A surface that mixes exposed charges with a hydrophobic patch poses two chemical problems for an antibody. It has to cover the nonpolar side chains, and it has to supply partners for the polar groups that lose their water as it does so. The site studied here lay on a plasmid stabilization protein from an unclassified Candidatus Peregrinibacteria organism, and the binder was an antibody Fv.

Target sequence, possibly a single domain of the protein: MTDKIQKFFDSQDEKTKARLKKKLEDVEDNPFYGRNIKRMAGYGKNVYRLRVGDIRIIYLVNSNRSIEILDVDYRGNIY

Starting design: VH: EVQLQQSGPELVKPGASVKMSCKASGYTSTNPILHWVKQKPGQGLEWIGFISISDDETKYNEKFKGKATLTSDKSSSTAYMELSSLTSKDSAVYYCARLRTLLYPKSYWGQGTTLTVSS VL: DVLMTQTPLSLPVSLGDQASISCRSSQSLVNSNGITYLEWYLQKPGQSPKLLIYKVSNRASGVPDRFSGSGSGTDFTLKISRVEAEDLGVYYCFQYSQDPFTFGGGTKLEIK

Here is the predicted structure of the unmutated complex.
């Protein structure tokens, strides 16, 4: 997780941090499917987007089932 | 938060099989990827494999293929490990674990299931 | 298999001392994505292991800043700047960059 991405998460209020934590845990368990999850075919193999309110999170699923957050920002700023 | 509740201790004879369980609970996730880890008394930790409760994908340490079989029941959010052809070498504490969360990382481990194989 | 060698096996210290624990892997732990999946765990007597450090150098949630991890490739170090009584137990390194995932043999941190 890059310094930019960490700063984005840390800048959120505690309610938003809790919501993000919860949604990211759901992704760890089922990274490929969900109404807030979309495959990002143009970004490479196994890259997905998670939507949390106005926040968009781009992530990679590795073969060891680890997940890496590639980018995060507000709607309209990230694609 | 995720809680992992493991089944109780087992005392079995050599040659038998045993099936132990690990139940996941919590509002955030009920279908985690669960790792299984062996710890012999007074010794270190040894990775057995993992199972994804959500899609039944498994990965095994080659050392435990034929010894351990990982299964799950998605409807009860429970993972199972069956150990076959038991010997005294299988006597250990067995943990299930969710190793690392993404945001503000933390690990979750069950309390362990003690298996004693004795004649 | 990736062999994870920890040294020392036992590390006697006085409270307040700095402690340093080494973990060496038989192969590079740099994944094809450029990330090193190397973690440190502490297991206190009678307890399950707890995550301390992930991705070589990042502290897990709630871990005091007296814990630090460093290293690259095949050579990794966990340091404790001022040992407290709650830090005593067995420390394990763990890798999941390569199949099968493997733990180090453990380092027991104990009072002199």
């Amino acid at each position: 997780m890059t310094d930019k991405i960490q700063k984005f998460f840390d800048s959120q209020d505690e309610k938003t941090k809790a919501r993000l934590k919860k949604k990211l845990e759901d992704v760890e368990d089922n990274p490929f499917y969900g109404r807030n999850i979309k495959r990002m075919a143009g970004y490479g193999k196994n890259v997905y987007r998670l939507r949390v309110g106005d926040i968009r999170i781009i992530y990679l699923v590795n073969s060891n089932r680890s997940i890496e957050i590639l980018d995060v920002d507000y709607r309209g700023n990230i694609y | 938060e995720v809680q992992l509740q493991q089944s109780g201790p087992e005392l079995v004879k050599p040659g038998a099989s045993v099936k132990m369980s690990c139940k996941a609970s919590g509002y955030t996730s009920t279908n985690p990827i669960l790792h299984w880890v062996k710890q012999k008394p007074g010794q270190g930790l040894e990775w057995i494999g993992f199972i994804s409760i959500s899609d039944d994908e498994t990965k095994y340490n080659e050392k435990f293929k034929g010894k351990a079989t990982l299964t799950s029941d998605k409807s009860s959010s429970t993972a199972y490990m069956e150990l076959s052809s038991l010997t005294s070498k299988d006597s250990a504490v067995y943990y299930c674990a969710r190793l690392r969360t993404l945001l503000y990382p933390k690990s979750y481990w069950g309390q362990g299931t003690t298996l004693t194989v004795s004649s | 298999d990736v062999l994870m060698t920890q040294t020392p096996l036992s590390l006697p210290v006085s409270l307040g001392d700095q402690a340093s624990i080494s973990c060496r892997s038989s192969q590079s732990l740099v994944n094809s994505n450029g990330i090193t999946y190397l973690e440190w765990y502490l297991q206190k007597p009678g307890q399950s292991p707890k995550l301390l450090i992930y991705k070589v150098s990042n502290r897990a949630s709630g871990v005091p800043d007296r814990f630090s991890g460093s290293g690259s490739g095949t050579d990794f170090t966990l340091k404790i700047s001022r040992v407290e009584a709650e830090d005593l137990g067995v420390y394990y390194c763990f890798q999941y960059s390569q199949d099968p995932f493997t733990f180090g043999g453990g380092t027991k941190l104990e009072i002199k």

Every structure and binding effect below was computed, not measured. Numbering runs sequentially along each chain rather than following an antibody scheme, and VH and VL denote the binder's heavy and light variable domains.

In the starting model, VH Leu102 and Leu103 of CDR-H3 covered a patch that included target Phe9, Leu20, Leu24 and Ile67. Salt bridges joined VH Arg98 to target Glu28 and Asp29, VH Asp55 and Glu57 to target Arg65, and VL Lys55 to target Glu68.

## Variant 1: VH P32L

With P32L in CDR-H1, predicted affinity fell sharply. The proline had only grazed target Asp29, and the leucine variant could not be placed reliably on the target. So faint a contact did not explain the loss. Proline restricts the backbone, and it may have held the loop in a useful shape.

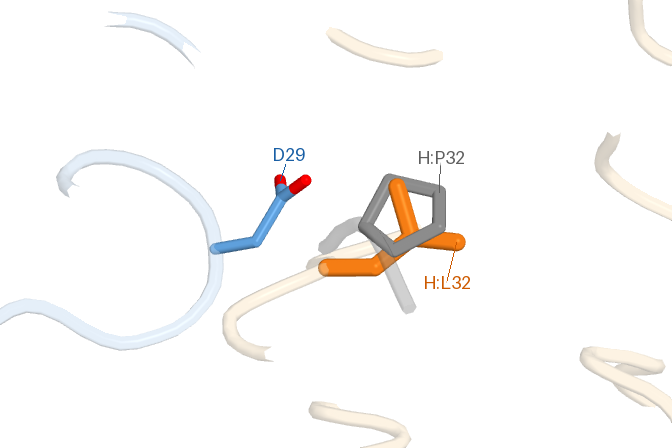
VH P32L overlaid on the earlier pose near target Asp29, with the old side chain in gray, the new one in orange and target residues in blue. Each close-up shows one of several predicted models, with close polar atoms joined by dashes; the text follows the consensus of the predictions, so the two can differ.

## Variant 2: VH L99E

The CDR-H3 mutation L99E was computed to be strongly unfavorable. VH Leu99 had made no persistent target contact, and the variant gave no trustworthy complex. The leucine may have supported the loop from within, where a charged glutamate would be costly to bury.

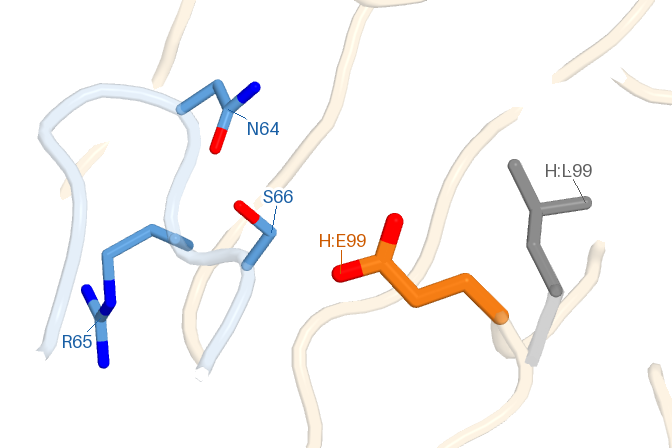
VH L99E overlaid on the earlier pose, with target Asn64, Arg65 and Ser66.

## Variant 3: VH S52N

The predicted effect of S52N in CDR-H2 was large and negative. The serine had sat just within reach of target Asp29 and Arg65, and no convincing binding mode emerged with asparagine. Both side chains are polar, so the extra bulk or a different hydrogen-bonding geometry was a possible cause.

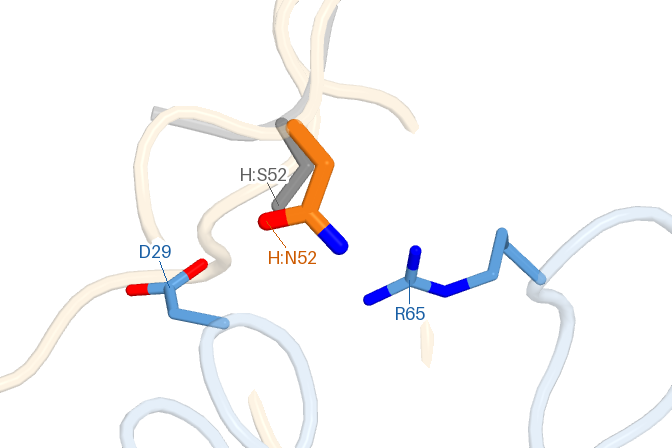
VH S52N overlaid on the earlier pose, with target Asp29 and Arg65.

## Variant 4: VH P32T

P32T lowered predicted affinity far below that of the starting design. The proline's marginal contact with target Asp29 again offered little explanation, and the new complex was too uncertain to interpret. Since a small polar residue fared as poorly as a larger hydrophobic one, the proline's effect on loop shape seemed the likelier requirement.

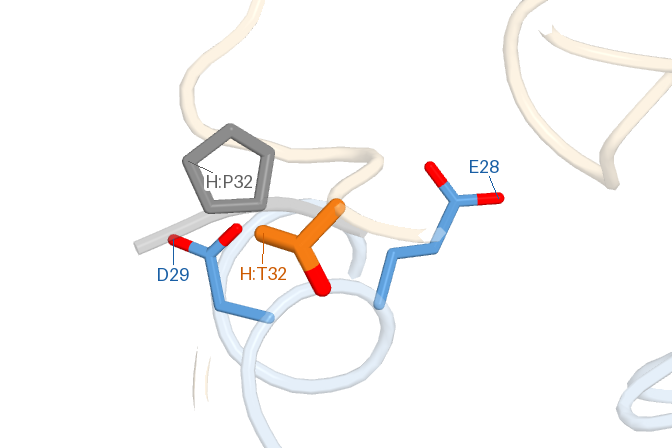
VH P32T beside target Glu28 and Asp29.

## Variant 5: VH R100Y

For R100Y in CDR-H3, the computed effect was highly unfavorable. The arginine had merely brushed target Glu28, and the tyrosine variant found no dependable placement. Charges attract even without close contact, so removing a positive group beside this acidic surface may have been costly.

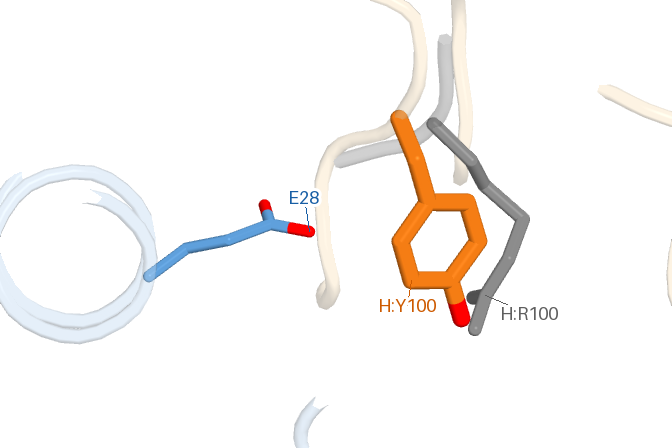
VH R100Y near target Glu28.

## Variant 6: VH S54R, VH L103Y and VL Y96I

When VH S54R, VH L103Y and VL Y96I were combined, predicted affinity rose. This became the best design so far, and all three mutations were carried forward.

In CDR-H3, VH Tyr103 kept the leucine's contacts with target Phe9, Leu20, Lys21 and Leu24 and also reached Lys17. An aromatic ring can cover both hydrophobic residues and the nonpolar stems of lysines. In CDR-H2, VH Arg54 preserved the serine's hydrogen bond to the backbone of target Asp29 and added contact with Asn30, but brought positive charge close to target Arg65. In CDR-L3, VL Ile96 retained a hydrogen bond to target Asn64 through its backbone, which needed no tyrosine side chain.

Elsewhere, VH Arg100 gained a salt bridge to target Glu68, and the backbones of VH Thr28 and Asn31 formed hydrogen bonds to target Glu25 and Asp29, respectively. The salt bridges from VH Asp55 to target Arg65 and from VH Arg98 to target Asp29 were lost. No single mutation could be credited with the net gain.

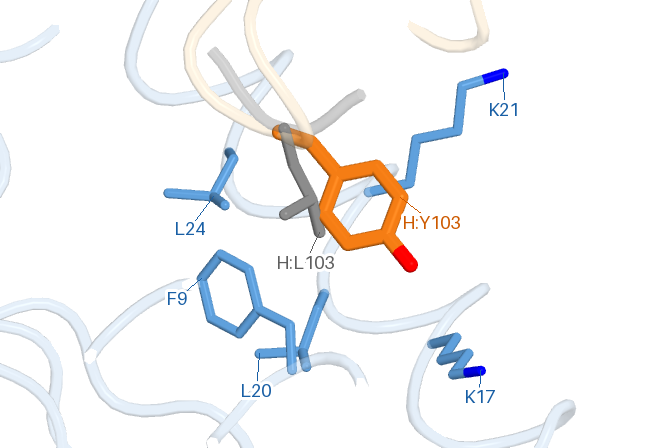
VH L103Y among target Phe9, Lys17, Leu20, Lys21 and Leu24.

## Variant 7: VH P32Y, S52E and R54N

Together, P32Y, S52E and R54N had a strongly negative predicted effect relative to variant 6. VH Arg54 had engaged target Asp29 and Asn30, while VH Pro32 and Ser52 had only skimmed the target. No reliable model showed what replaced those contacts. The mutations could not be separated, although two fell at positions already sensitive to single changes.

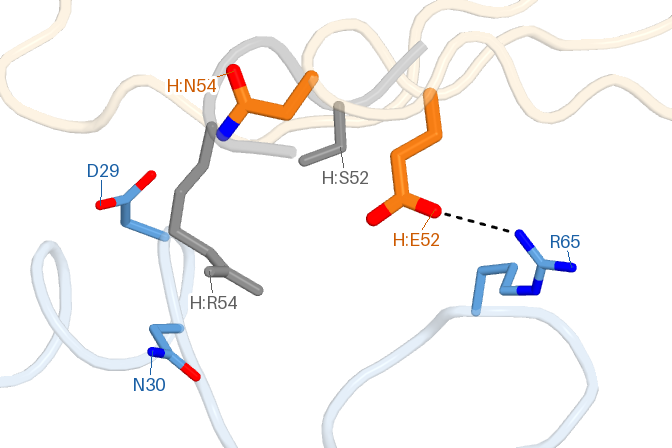
VH R54N and S52E with target Asp29, Asn30 and Arg65.

## Variant 8: VH R100G

Predicted affinity fell steeply with R100G. In the best design so far, this arginine formed a salt bridge with target Glu68. Glycine could not supply that charge and may also have loosened CDR-H3, though the variant's binding mode remained unresolved. With both tyrosine and glycine disfavored, arginine itself appeared to matter here.

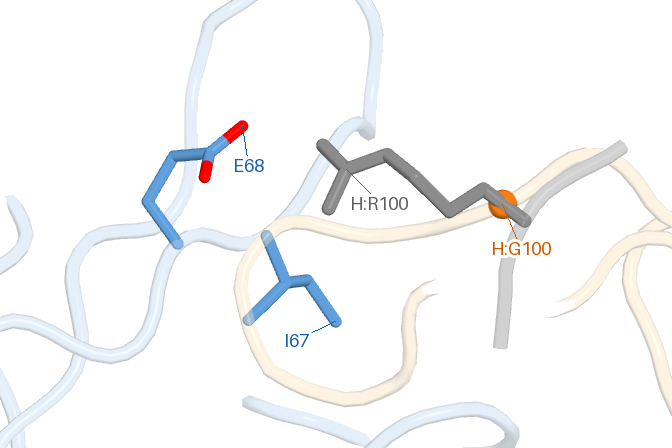
VH R100G overlaid on the earlier pose, with target Ile67 and Glu68.

## Variant 9: VH R54Y

R54Y was computed to be favorable and was kept in the new best design so far. The arginine's hydrogen bond to the backbone of target Asp29 gave way to a tyrosine that lay against Asp29 and Asn30 and hydrogen-bonded to the latter.

The mutation also removed the positive charge beside target Arg65. That residue regained its salt bridge with VH Asp55 and made close contact with VH Glu57. Meanwhile VH Phe50 reached target Asn64, and VH Leu102 lost contact with target Val27. The neutral ring probably helped by covering the surface without repelling the neighboring arginine.

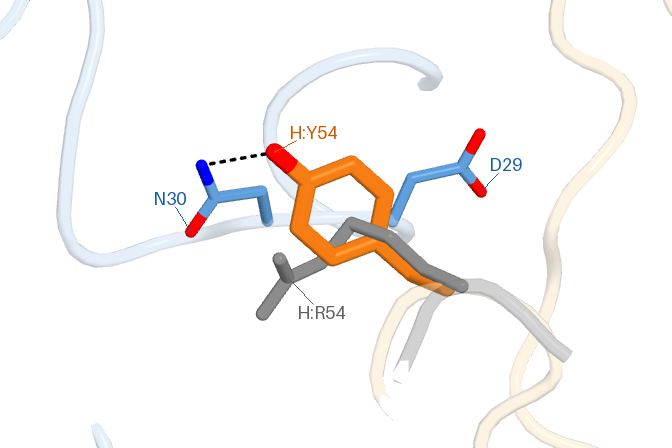
VH R54Y beside target Asp29 and Asn30.

## Variant 10: VL D99Y

D99Y in CDR-L3 left predicted affinity essentially unchanged and was not kept. The aspartate had scarcely met target Asn64, whereas tyrosine rested against it and hydrogen-bonded to the backbone of target Ser63. VL Asn31 and Tyr37 also gained contacts around target Asn62.

However, the contacts that VH Phe50, Asp55 and Glu57 had just gained with target Asn64 and Arg65 disappeared. Gains by VL seemed to be offset by losses from VH along the same stretch of target.

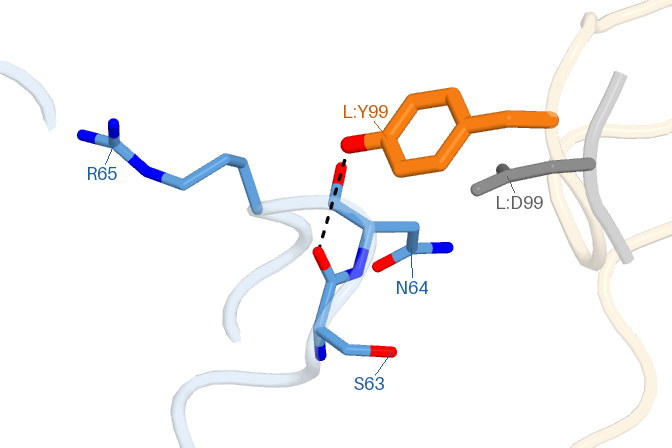
VL D99Y with target Ser63, Asn64 and Arg65.

## Variant 11: VH S29G, VH Y104L and VL N33W

The combination of VH S29G, VH Y104L and VL N33W had a negative predicted effect, so variant 9 remained the best design so far.

In CDR-H1, VH Ser29 had contacted target Glu25 and hydrogen-bonded to Asp29, but glycine hardly reached either. In CDR-H3, VH Tyr104 had leaned on target Phe9 and hydrogen-bonded to Asp10, whereas leucine only grazed target Gln6 and Asp10. In CDR-L1, VL Trp33 kept the asparagine's contact with target Leu60 and added Val47, but lost the hydrogen bond to Asn62. VH Asn31 also lost packing against target Asp29. Each mutation removed side-chain hydrogen bonding, a plausible shared cause, although their separate costs were unknown.

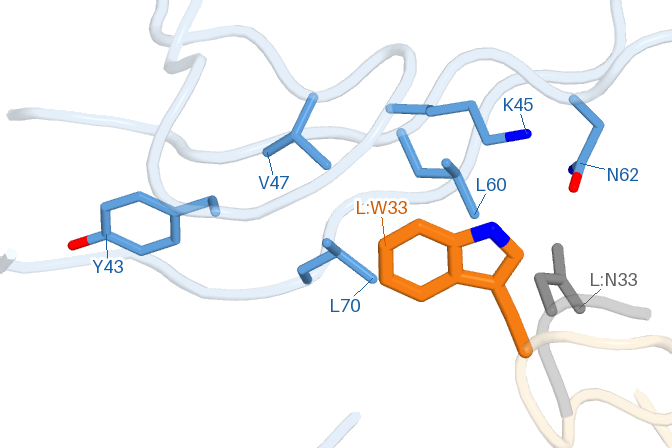
VL N33W with nearby target residues, including Val47, Leu60 and Asn62.

## Variant 12: VH S29T

The computed effect of S29T was about neutral, and serine was retained. Although threonine also carries a hydroxyl, it did not maintain the serine's contacts with target Glu25 and Asp29. VH Leu102 traded target Ile69 for Val27, and VL Tyr54 lost contact with target Thr2. The outcome suggested that the serine's hydrogen bond was dispensable, perhaps because water can readily replace an exposed partner.

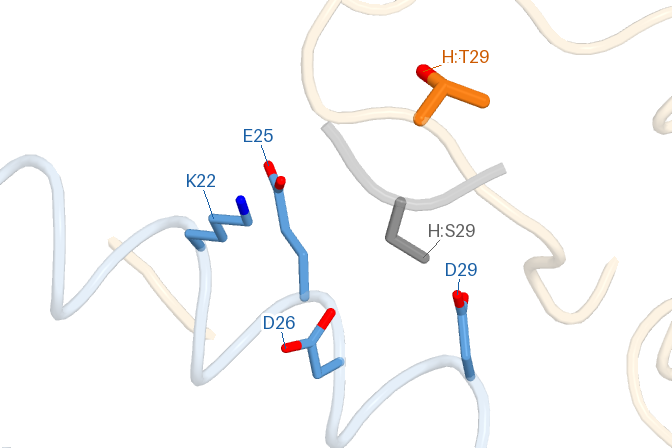
VH S29T near target Lys22, Glu25, Asp26 and Asp29.

## Variant 13: VH Y104Q

With Y104Q, predicted affinity rose, making this the best design so far. The tyrosine had contacted target Phe9 and hydrogen-bonded to both the backbone and side chain of Asp10. Glutamine kept a bond to that side chain and used its own backbone to bond to target Gln6.

VH Pro105 also settled against target Gln6. VL Tyr54 gained a hydrogen bond to target Asp3, while VL Tyr54, Lys55 and Asn58 lost contacts with target Thr2. A slimmer polar residue may have let the loop fit the helix better while still satisfying Asp10. Leucine in variant 11 could not make that side-chain bond, though it was never tested alone.

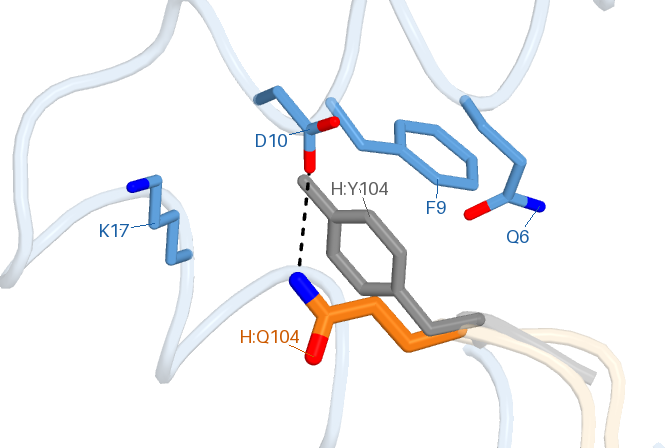
VH Y104Q with target Gln6, Phe9, Asp10 and Lys17.

## Variant 14: VL Y54D

The VL framework mutation Y54D was computed to be very unfavorable. The tyrosine had hydrogen-bonded to target Asp3, and no credible complex was obtained without it. Aspartate is much shorter and negatively charged, so lost reach and repulsion from target Asp3 were both possible causes.

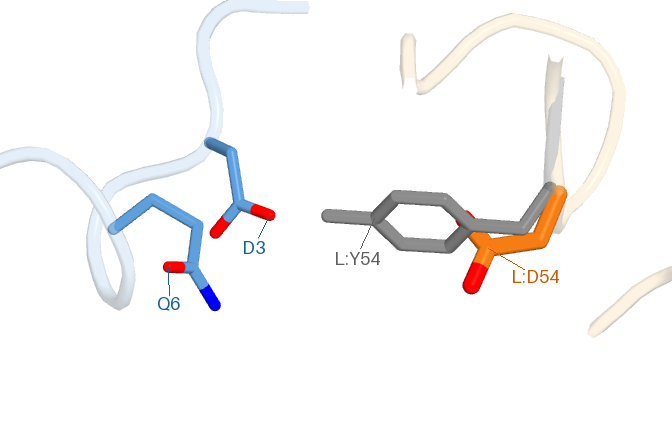
VL Y54D overlaid on the earlier pose, with target Asp3 and Gln6.

## Variant 15: VH F50Y, VH Y103D and VL N58H

Combining VH F50Y, VH Y103D and VL N58H caused a large fall in predicted affinity. VH Phe50 in CDR-H2 had contacted target Asn64 and Arg65, VH Tyr103 had covered the hydrophobic patch, and VL Asn58 in CDR-L2 had lightly touched target Met1 and Asp3. The new contacts could not be determined. Placing aspartate against target Phe9, Leu20 and Leu24 was a chemically likely cause, but no variant isolated it.

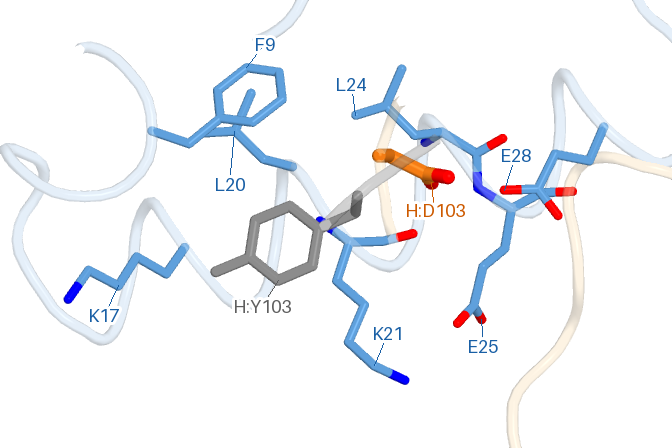
VH Y103D overlaid on the earlier pose, with target residues including Phe9, Leu20, Lys21 and Leu24.

## The resulting design

Variant 13 was the best overall, carrying VH S54Y, L103Y and Y104Q and VL Y96I. Its predicted affinity was far above that of the starting design, and its interface was modelled with confidence.

Final design: VH: EVQLQQSGPELVKPGASVKMSCKASGYTSTNPILHWVKQKPGQGLEWIGFISIYDDETKYNEKFKGKATLTSDKSSSTAYMELSSLTSKDSAVYYCARLRTLYQPKSYWGQGTTLTVSS VL: DVLMTQTPLSLPVSLGDQASISCRSSQSLVNSNGITYLEWYLQKPGQSPKLLIYKVSNRASGVPDRFSGSGSGTDFTLKISRVEAEDLGVYYCFQISQDPFTFGGGTKLEIK

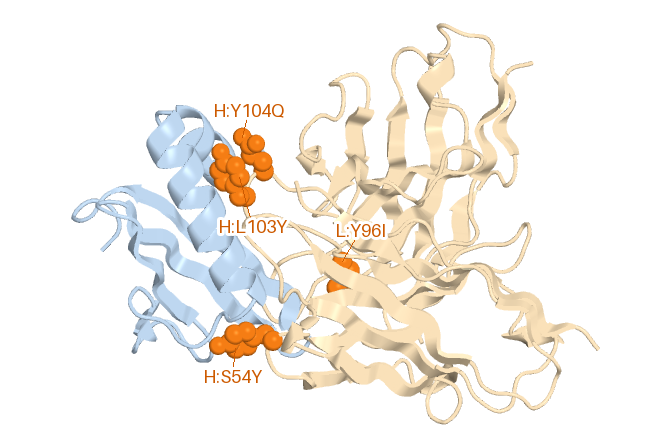
The whole final complex, with the target in pale blue, the binder in pale orange and side chains that differ from the start as orange spheres.

## What this target wants from a binder

The predictions favored a hydrophobic center, with VH Leu102 and Tyr103 covering target Phe9, Leu20, Leu24, Ile67 and Ile69. Around it they favored complementary charges: VH Arg98 for target Glu28, VH Arg100 and VL Lys55 for target Glu68, and VH Asp55 and Glu57 for target Arg65.

Neutral hydrogen-bonding side chains suited the remaining surface. Single mutations supported VH Tyr54 beside target Asn30, VH Gln104 beside target Asp10 and VL Tyr54 beside target Asp3, while VL Asn33 and Tyr37 supplied partners for target Asn62. The individual benefits of VH Tyr103 and VL Ile96 remained uncertain because they arrived in a group.

The predictions argued against positive charge beside target Arg65 and against acidic residues facing target Asp3 or, less certainly, the hydrophobic patch. They also favored preserving VH Pro32, Ser52 and Leu99, where every replacement tried was strongly unfavorable even though the original residues made little or no contact with the target.